The starting design is an antibody Fv set against the SRCR domain of human transmembrane protease serine 13, with both its heavy chain (HC) and light chain (LC) touching the target. All structures and binding outcomes here are computed predictions, not assay results.

Target: IRYKEQRESCPKHAVRCDGVVDCKLKSDELGCVRFDWDKSLLKIYSGSSHQWLPICSSNWNDSYSEKTCQQLGFESAHRTTEVAHRDFANSFSILRYNSTIQESLHRSECPSQRYISLQCSHCGLRAMTGR

Starting design: VH: QVQLQQSGPRLVRPSQTLSLTCAISGDSISNSLALWSWIRQSPSRGLEWLGRTYYVNKWSNDYAVSVKSRITVNPDTSRNQFTLQLNSVTPEDTALYYCARKLTQDFYFDIWGQGTLVTVSS VL: QSALTQPASVSGSPGQSITISCTGTSSDAGNYNYISWYQQHPDKAPKVLLYEYNKRPSGVSSRFSGSKSGNTASLTISGLQAEDQADYHCSSLTSGFQWVFGGGTKLTVL

Folding the sequences together gives this model.
Amino acid sequence: IRYKEQRESCPKHAVRCDGVVDCKLKSDELGCVRFDWDKSLLKIYSGSSHQWLPICSSNWNDSYSEKTCQQLGFESAHRTTEVAHRDFANSFSILRYNSTIQESLHRSECPSQRYISLQCSHCGLRAMTGR
Amino acid sequence: QVQLQQSGPRLVRPSQTLSLTCAISGDSISNSLALWSWIRQSPSRGLEWLGRTYYVNKWSNDYAVSVKSRITVNPDTSRNQFTLQLNSVTPEDTALYYCARKLTQDFYFDIWGQGTLVTVSS
Amino acid sequence: QSALTQPASVSGSPGQSITISCTGTSSDAGNYNYISWYQQHPDKAPKVLLYEYNKRPSGVSSRFSGSKSGNTASLTISGLQAEDQADYHCSSLTSGFQWVFGGGTKLTVL
Repeated sequence: IRYKEQRESCPKHAVRCDGVVDCKLKSDELGCVRFDWDKSLLKIYSGSSHQWLPICSSNWNDSYSEKTCQQLGFESAHRTTEVAHRDFANSFSILRYNSTIQESLHRSECPSQRYISLQCSHCGLRAMTGR
Repeated sequence: QVQLQQSGPRLVRPSQTLSLTCAISGDSISNSLALWSWIRQSPSRGLEWLGRTYYVNKWSNDYAVSVKSRITVNPDTSRNQFTLQLNSVTPEDTALYYCARKLTQDFYFDIWGQGTLVTVSS
Repeated sequence: QSALTQPASVSGSPGQSITISCTGTSSDAGNYNYISWYQQHPDKAPKVLLYEYNKRPSGVSSRFSGSKSGNTASLTISGLQAEDQADYHCSSLTSGFQWVFGGGTKLTVL
């Protein structure tokens, strides 16, 4: 199942996927969440660096998994794990959850090199990977 | 409010070990958001990052490729300080040495020590 | 090579604007979003002016601004003042957690 944004008209200065909400329906930020097919790695698009960046597992709370899955149209989180990976020079990090995952992140080094893998589920059914 | 205070000898003979200490006040060395770094400065090479130590579930290090075989950066949690050891020094290691803090969320070094000029000569 | 190249010196008169460049290899192009700039007066530690190529920490004058194009980042100082006479360094984080610095630029205010 693929997340689909509602369309809206935004201010000319709006920067898509920069972690700053510039549009009333938040469309400039909501379509910027993806899962890598392999290992279900949670990635967020960074507008300022033009890259899909993973989320450092430091300070991640299981409630953030629930909220992220719900934001993506799933009923709940099924599984949250850490994935070791050495190819990312920088990432996102979270200190606390705000209204969306994008609003909650800031760019950061991830010295542990461990990143969030998230699987979401629908009611009565088990998701294979985050969708 | 966070301050880094450096100490250590200013003259070291070639082939010996350069050893410097950086004491931290206003922050904890075990702050998991902090990367405790050493940077040196010389007229010929400018600023050079040397390495860091940090705590995320365990103590770890990253070192500059140019000095990786000779450098050790160690935390001392009981004294809230960290040290630089650079083995087998030559006159090319003569430099002004700084310790510095970098927070993981900041892509710059925000707190610097006062600097220690270390001369390597016979 | 992943070294950052700066001009050795620049000069300008009070009130003028000057620009200092910081150029790396094409392999560092994505890292230019993470360029930082430091000002260093004699006998003082460096002080950050800009990070992420154009962002200013709290307390840094808006006379300091940054830009990038291709594999070159630039620091611009507008309304040049005598106290701007200092050394200026760029830096970036490369892969493998290697911090690199440019060779530094000496700014002379005439």

Numbering is sequential along each chain, and residues without an HC or LC prefix are the target's. HC Arg52 and HC Lys102 form salt bridges with Glu109, while HC Leu35 and HC Tyr54 rest on Pro111 in the same target loop. CDR-H3 lies along the strand from His106 to Ser108. The light chain reaches Ser49, Asn90 and Gln113, and pairs LC Glu52 with Arg107.

HC Tyr54→Met and LC Phe97→Tyr replace the rings lying against Pro111 and Gln113, respectively. This variant is predicted to bind better than the start: agree or disagree? Disagree; it is predicted to bind worse. No reliable pose emerges to explain why, and the start remains the working design, the base for further variants.

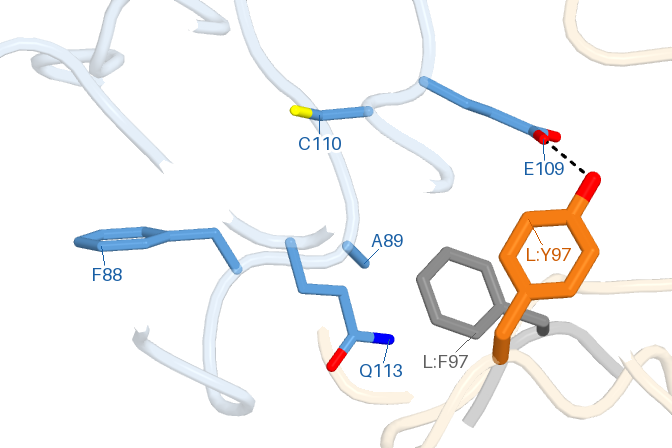
LC Phe97→Tyr near Glu109 and Gln113, with the old side chain gray, the new one orange and target residues blue. Dashes in these pictures mark polar contacts in a single prediction; only those that persist from model to model count as bonds in the text.

HC Val56 grazes Ser58, while LC Tyr34 hydrogen-bonds to Asn90 and leans on Arg107. Would you expect HC Val56→Gln with LC Tyr34→Leu to destabilise the complex? No, it is likely stabilised, and both replacements are kept. HC Gln56 meets Pro111, and LC Leu34 still touches Asn90 without the hydrogen bond. Fuller coverage of the proline may help, though neither replacement is tested alone.

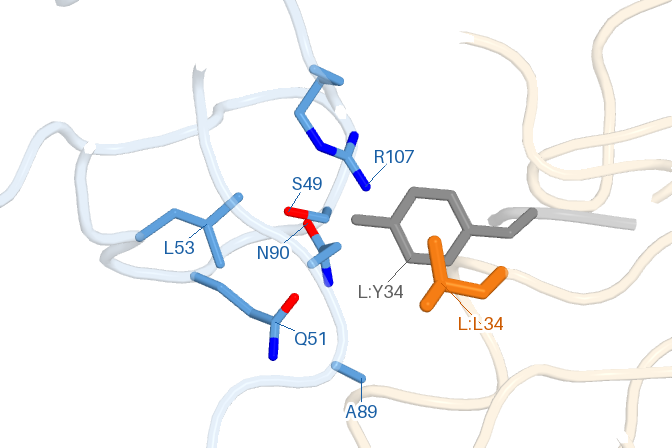
LC Tyr34→Leu beside Ala89, Asn90 and Arg107.

HC Tyr54 covers Pro111, and HC Phe107 lies across Asn90, Arg107, Ser108 and Glu109. Do HC Tyr54→Ile and HC Phe107→Leu leave predicted binding better or worse than the working design's? Far worse, with no dependable pose. Both new side chains are hydrophobic, which suggests that ring size or shape matters at one or both sites.

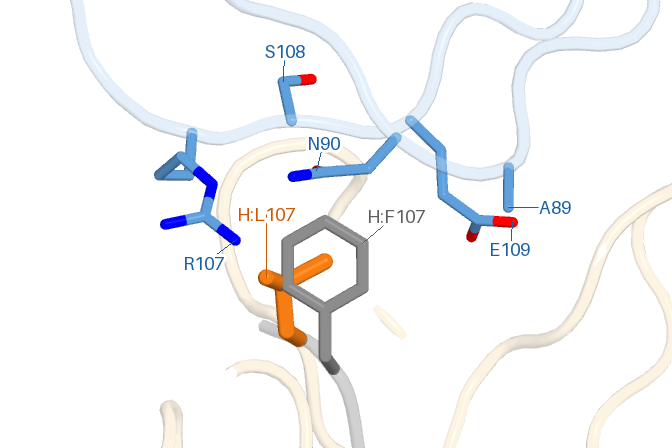
HC Phe107→Leu among Asn90, Arg107, Ser108 and Glu109.

In CDR-L2, LC Glu52→Arg changes the salt-bridge partner of Arg107, and LC Tyr53→Asn changes a residue with no lasting target contact. Would you agree that this makes a better binder? The prediction disagrees; binding is worse. LC Arg52 puts a positive charge beside Arg107, and repulsion probably outweighs new contacts from LC Asn33 to Gln51 and LC Leu34 to Arg107.

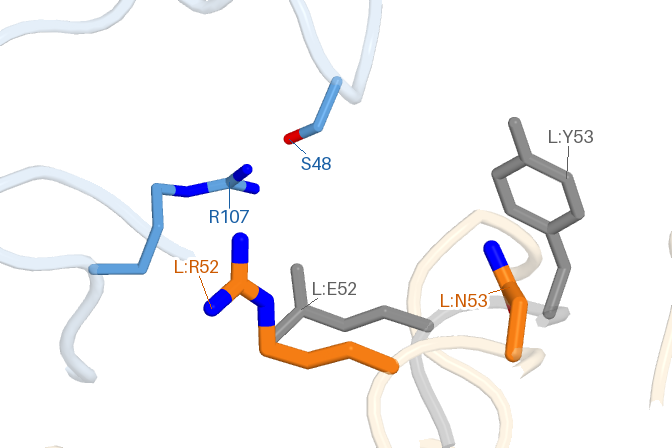
LC Glu52→Arg and LC Tyr53→Asn with Ser48 and Arg107.

In CDR-L3, LC Ser95 skims Arg86 and Ala89, and LC Phe97 rests on Gln113. Should LC Ser95→Lys with LC Phe97→Asn destabilise the complex? No, it is predicted to be more stable, and both join the working design. LC Asn97 touches Pro111 and Gln113 and hydrogen-bonds to the proline's backbone, which a phenyl ring cannot do. LC Lys95 only brushes the loop around Asp87. The amide looks the likelier contributor, but their effects are not separated.

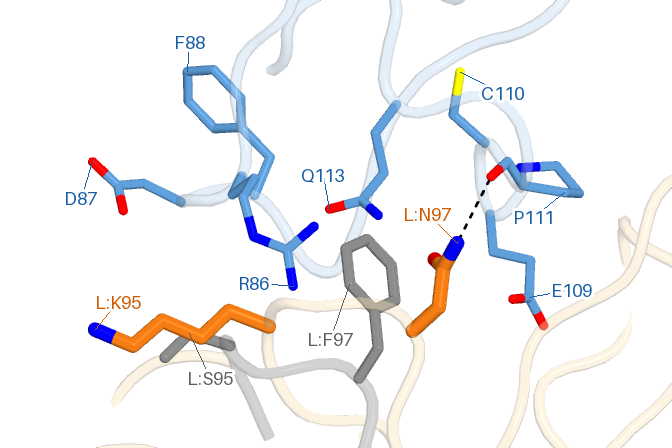
LC Phe97→Asn and LC Ser95→Lys near Arg86, Asp87, Pro111 and Gln113.

HC Lys102 pairs with Glu109, and LC Asn33 hydrogen-bonds to the Ser49 backbone. Is modelled binding better or worse after HC Lys102→Thr and LC Asn33→Asp? Neither; it looks about equal, so the working design stands. HC Thr102 hardly reaches Glu109, while LC Asp33 touches Ser49 and forms a salt bridge with Arg107. Gains and losses may simply cancel.

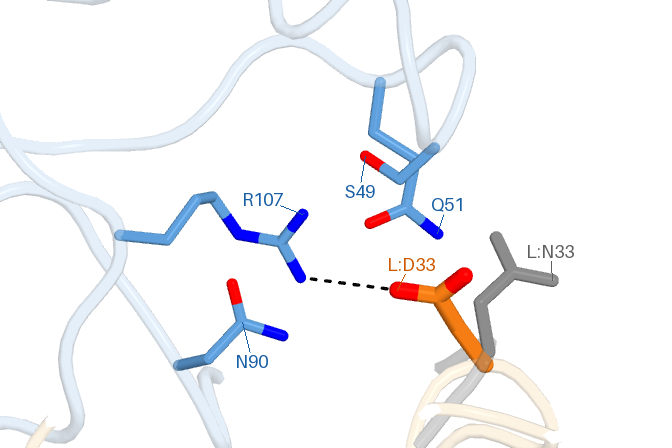
LC Asn33→Asp with Ser49, Gln51 and Arg107.

HC Lys102→Thr again removes a salt bridge to Glu109, now alongside HC Asp106→Gln at a CDR-H3 position without persistent target contact. This variant is expected to bind better: agree or disagree? Agree, though the predicted gain is slight; both replacements are carried forward. HC Thr102 only grazes Glu109, but HC Thr104 settles against it. Removing opposite charges together preserves the loop's net charge, which might help; the contacts alone give no clear reason.

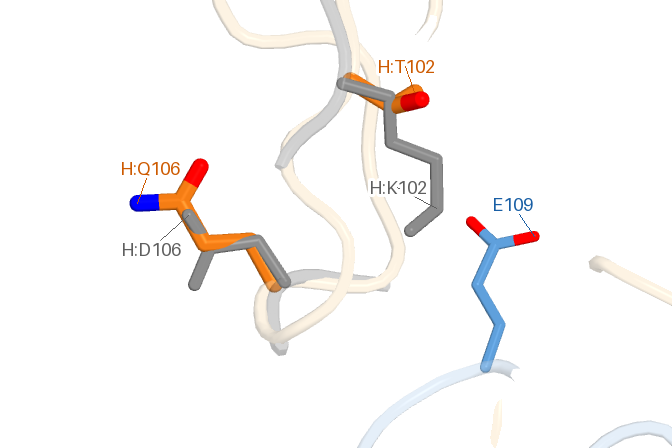
HC Lys102→Thr and HC Asp106→Gln with Glu109.

LC Glu52 pairs with Arg107, and LC Gly96 lightly touches Arg86 and Gln113. Would you expect LC Glu52→Ala with LC Gly96→Trp to destabilise the complex? Yes, likely by a large margin. The pose is too uncertain to interpret, but alanine cannot keep the salt bridge, and tryptophan may crowd or distort CDR-L3.

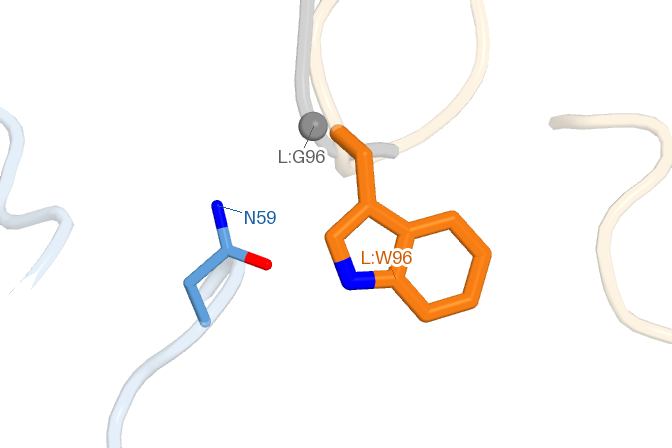
LC Gly96→Trp near Asn59, with the old binder laid onto the new pose.

HC Leu35→Val and HC Gln56→Ile alter two side chains that press on Pro111. Is predicted binding better or worse? Neither; it is about level, and the variant is not adopted. The shorter HC Val35 scarcely reaches the proline, but HC Ile56 stays against it and HC Thr104 joins in, perhaps making up the difference.

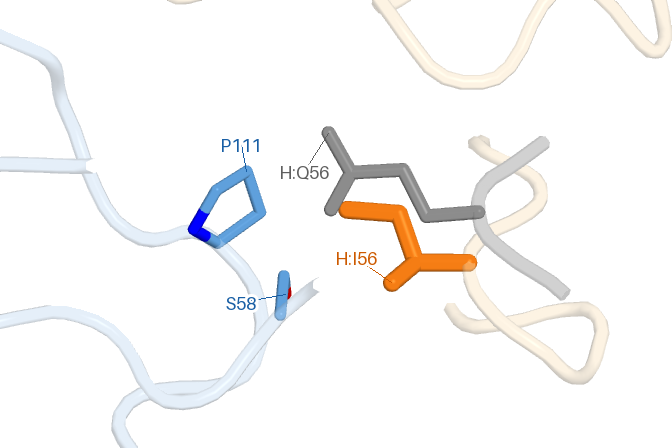
HC Gln56→Ile beside Ser58 and Pro111.

HC Leu35→His and HC Gln56→Tyr put rings at those same Pro111 contacts. Do you agree that binding should improve? The prediction says otherwise: it is far worse. HC His35 makes only glancing contact, HC Tyr56 lies against Ser58 and Asn59 instead, and LC Asn33 loses Ser49. The rings may fit poorly around the proline and shift the binder, despite a new hydrogen bond to the Asn59 backbone.

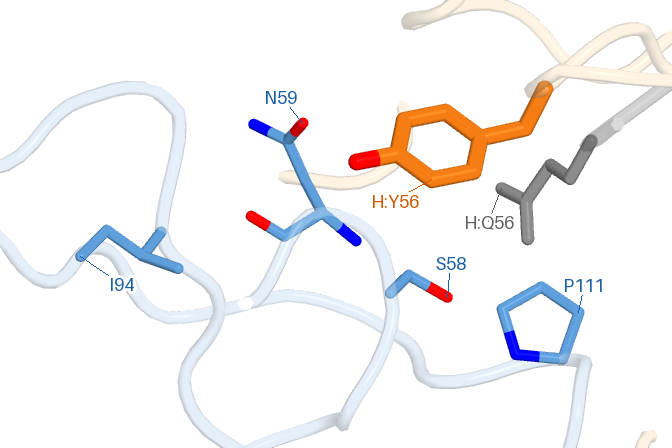
HC Gln56→Tyr with Ser58, Asn59 and Pro111.

HC Leu35 rests on Pro111, while LC Asn97 bonds to its backbone and touches Gln113. Would HC Leu35→His with LC Asn97→Trp destabilise the complex? Yes, it is likely destabilised. HC His35 hydrogen-bonds to Glu109, and LC Trp97 spreads widely, bonding to Tyr115 and the Cys110 backbone. However, HC Thr104 loses its bond to Ser108 and HC Gln56 leaves Pro111, so the added bulk seems to displace more useful contacts.

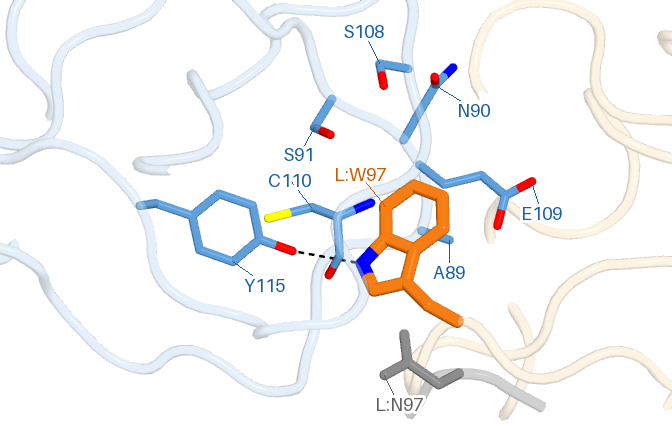
LC Asn97→Trp among Ala89, Asn90, Glu109, Cys110 and Tyr115.

HC Phe107 spans Arg107 to Glu109, and LC Lys95 now lies against Asp87. Do HC Phe107→Asp and LC Lys95→Arg make computed binding better or worse? Far worse, and no trustworthy pose is found. Arginine conserves lysine's charge, so the likelier cause is trading a broad ring for an acid close to Glu109.

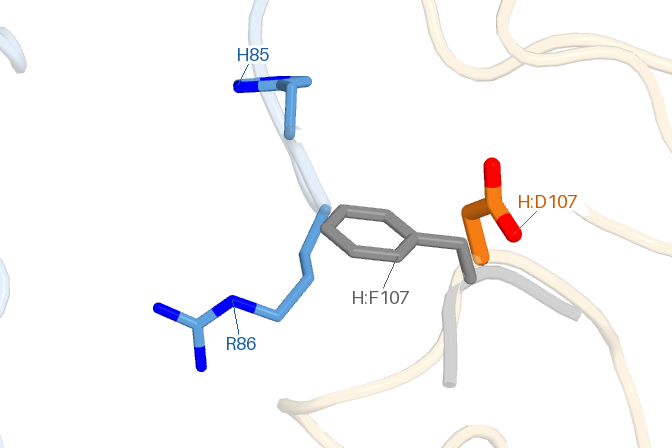
HC Phe107→Asp near His85 and Arg86, with the old binder overlaid on the new pose.

LC Asn33→Glu replaces a hydrogen-bond partner of Ser49 and Gln51, and LC Leu93→Lys replaces a side chain touching Ala89 and Glu109. The variant should bind better: agree or disagree? Disagree; it is predicted to be about equal and is not kept. LC Glu33 touches Ser49 without either bond, while LC Lys93 stays against Glu109 and bonds to the Ala89 backbone, plausibly an even trade.

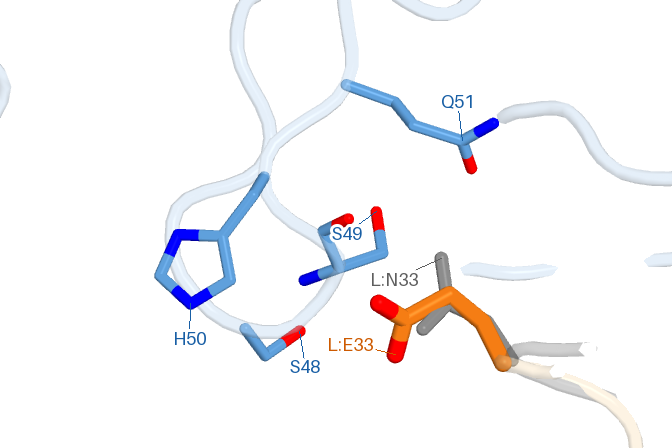
LC Asn33→Glu beside Ser49, His50 and Gln51.

HC Thr104 holds Ser108 and Glu109 through its backbone, and LC Asn97 engages Pro111 and Gln113. Would you expect HC Thr104→Lys with LC Asn97→Gln to destabilise the complex? Yes, the predicted loss is large. HC Lys104 keeps the backbone bonds and reaches Pro111, but LC Gln97 retains only Gln113, and HC Gln56 moves from the proline to Ser58. A charge against the proline, an overlong amide, or both may be responsible.

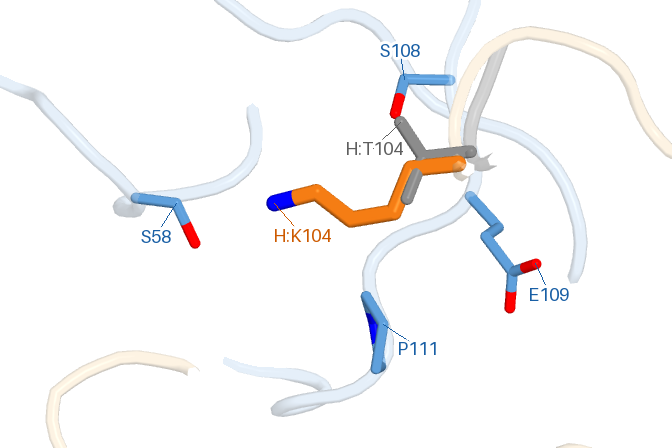
HC Thr104→Lys with Ser108, Glu109 and Pro111.

LC Asn31 in CDR-L1 hydrogen-bonds to Gln51, and LC Leu93 sits against Ala89 and Glu109. Is predicted binding better or worse with LC Asn31→Tyr and LC Leu93→Tyr? Worse. LC Tyr93 adds a hydrogen bond to Glu109, but LC Tyr31 finds no stable partner and HC Phe107 comes away from Arg107. Those losses probably outweigh the gain.

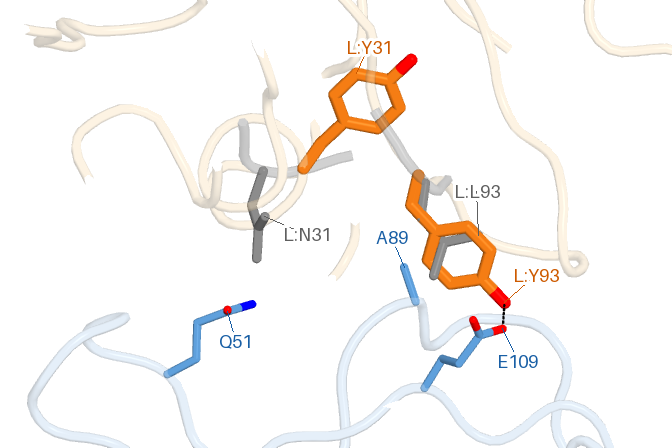
LC Leu93→Tyr and LC Asn31→Tyr with Gln51, Ala89 and Glu109.

HC Thr104→Leu changes the residue bonded to Ser108 and Glu109, and LC Asn97→Thr the one bonded to Pro111. Would you agree that this variant binds better? No; modelled binding is about equal, and the working design is unchanged. HC Leu104 preserves the backbone bonds and touches Pro111, while LC Thr97 contacts Pro111 and Gln113 without a hydrogen bond. That bond may be dispensable, or offset by leucine's hydrophobic contact.

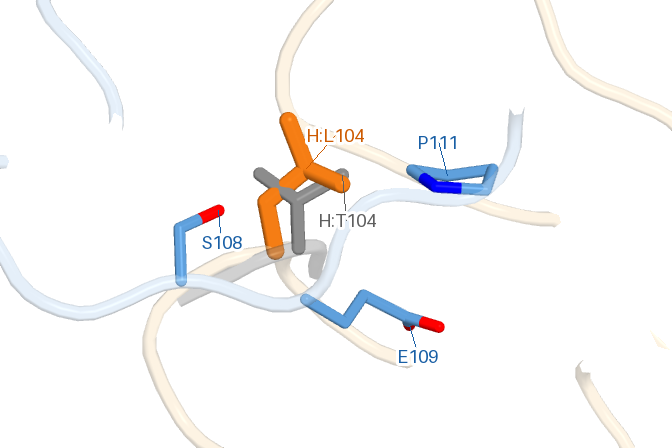
HC Thr104→Leu beside Ser108, Glu109 and Pro111.

The best design of the series carries HC Val56→Gln, HC Lys102→Thr, HC Asp106→Gln, LC Tyr34→Leu, LC Ser95→Lys and LC Phe97→Asn. It is predicted to bind far better than the start, with moderate confidence in the modelled interface.

Its sequence: VH: QVQLQQSGPRLVRPSQTLSLTCAISGDSISNSLALWSWIRQSPSRGLEWLGRTYYQNKWSNDYAVSVKSRITVNPDTSRNQFTLQLNSVTPEDTALYYCARTLTQQFYFDIWGQGTLVTVSS VL: QSALTQPASVSGSPGQSITISCTGTSSDAGNYNLISWYQQHPDKAPKVLLYEYNKRPSGVSSRFSGSKSGNTASLTISGLQAEDQADYHCSSLTKGNQWVFGGGTKLTVL

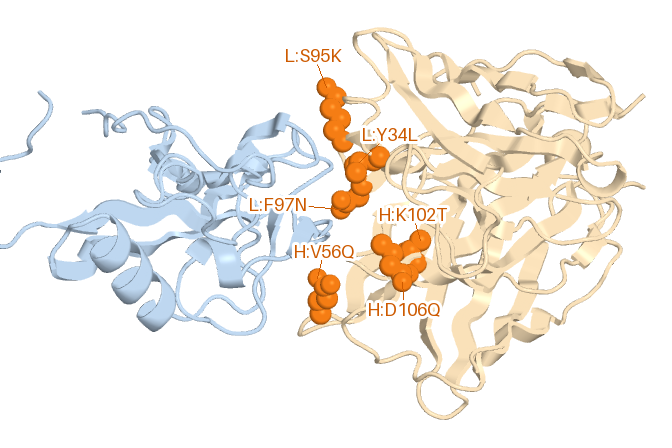
The whole final complex, with the target pale blue, the binder pale orange and side chains that differ from the start as orange spheres.

The predictions favor a binder that grips the stretch from Arg107 to Pro111. Its charges are met by an acid at LC 52, facing Arg107, and arginine at HC 52, facing Glu109; a second salt bridge from HC 102 appears unnecessary. The backbone of HC 104 bonds to Ser108 and Glu109, with threonine or leucine tolerated there. Aromatic rings are favored at HC 107 along this stretch and at HC 54 against Pro111. Around the proline, moderately sized, uncharged side chains fare best: leucine or valine at HC 35, glutamine or isoleucine at HC 56, and asparagine or threonine at LC 97. Farther out, the favored design places LC Leu34 on Asn90, LC Lys95 by Asp87 and LC Asn31 at Gln51.

Because replacements come in pairs, blame at any single position is tentative. Still, the predictions argue against losing either aromatic ring, removing or reversing the charge at LC 52, putting lysine at HC 104, or adding bulky rings at HC 35, HC 56, LC 96 or LC 97. Extra contacts appear to offer little when they disturb the central grip.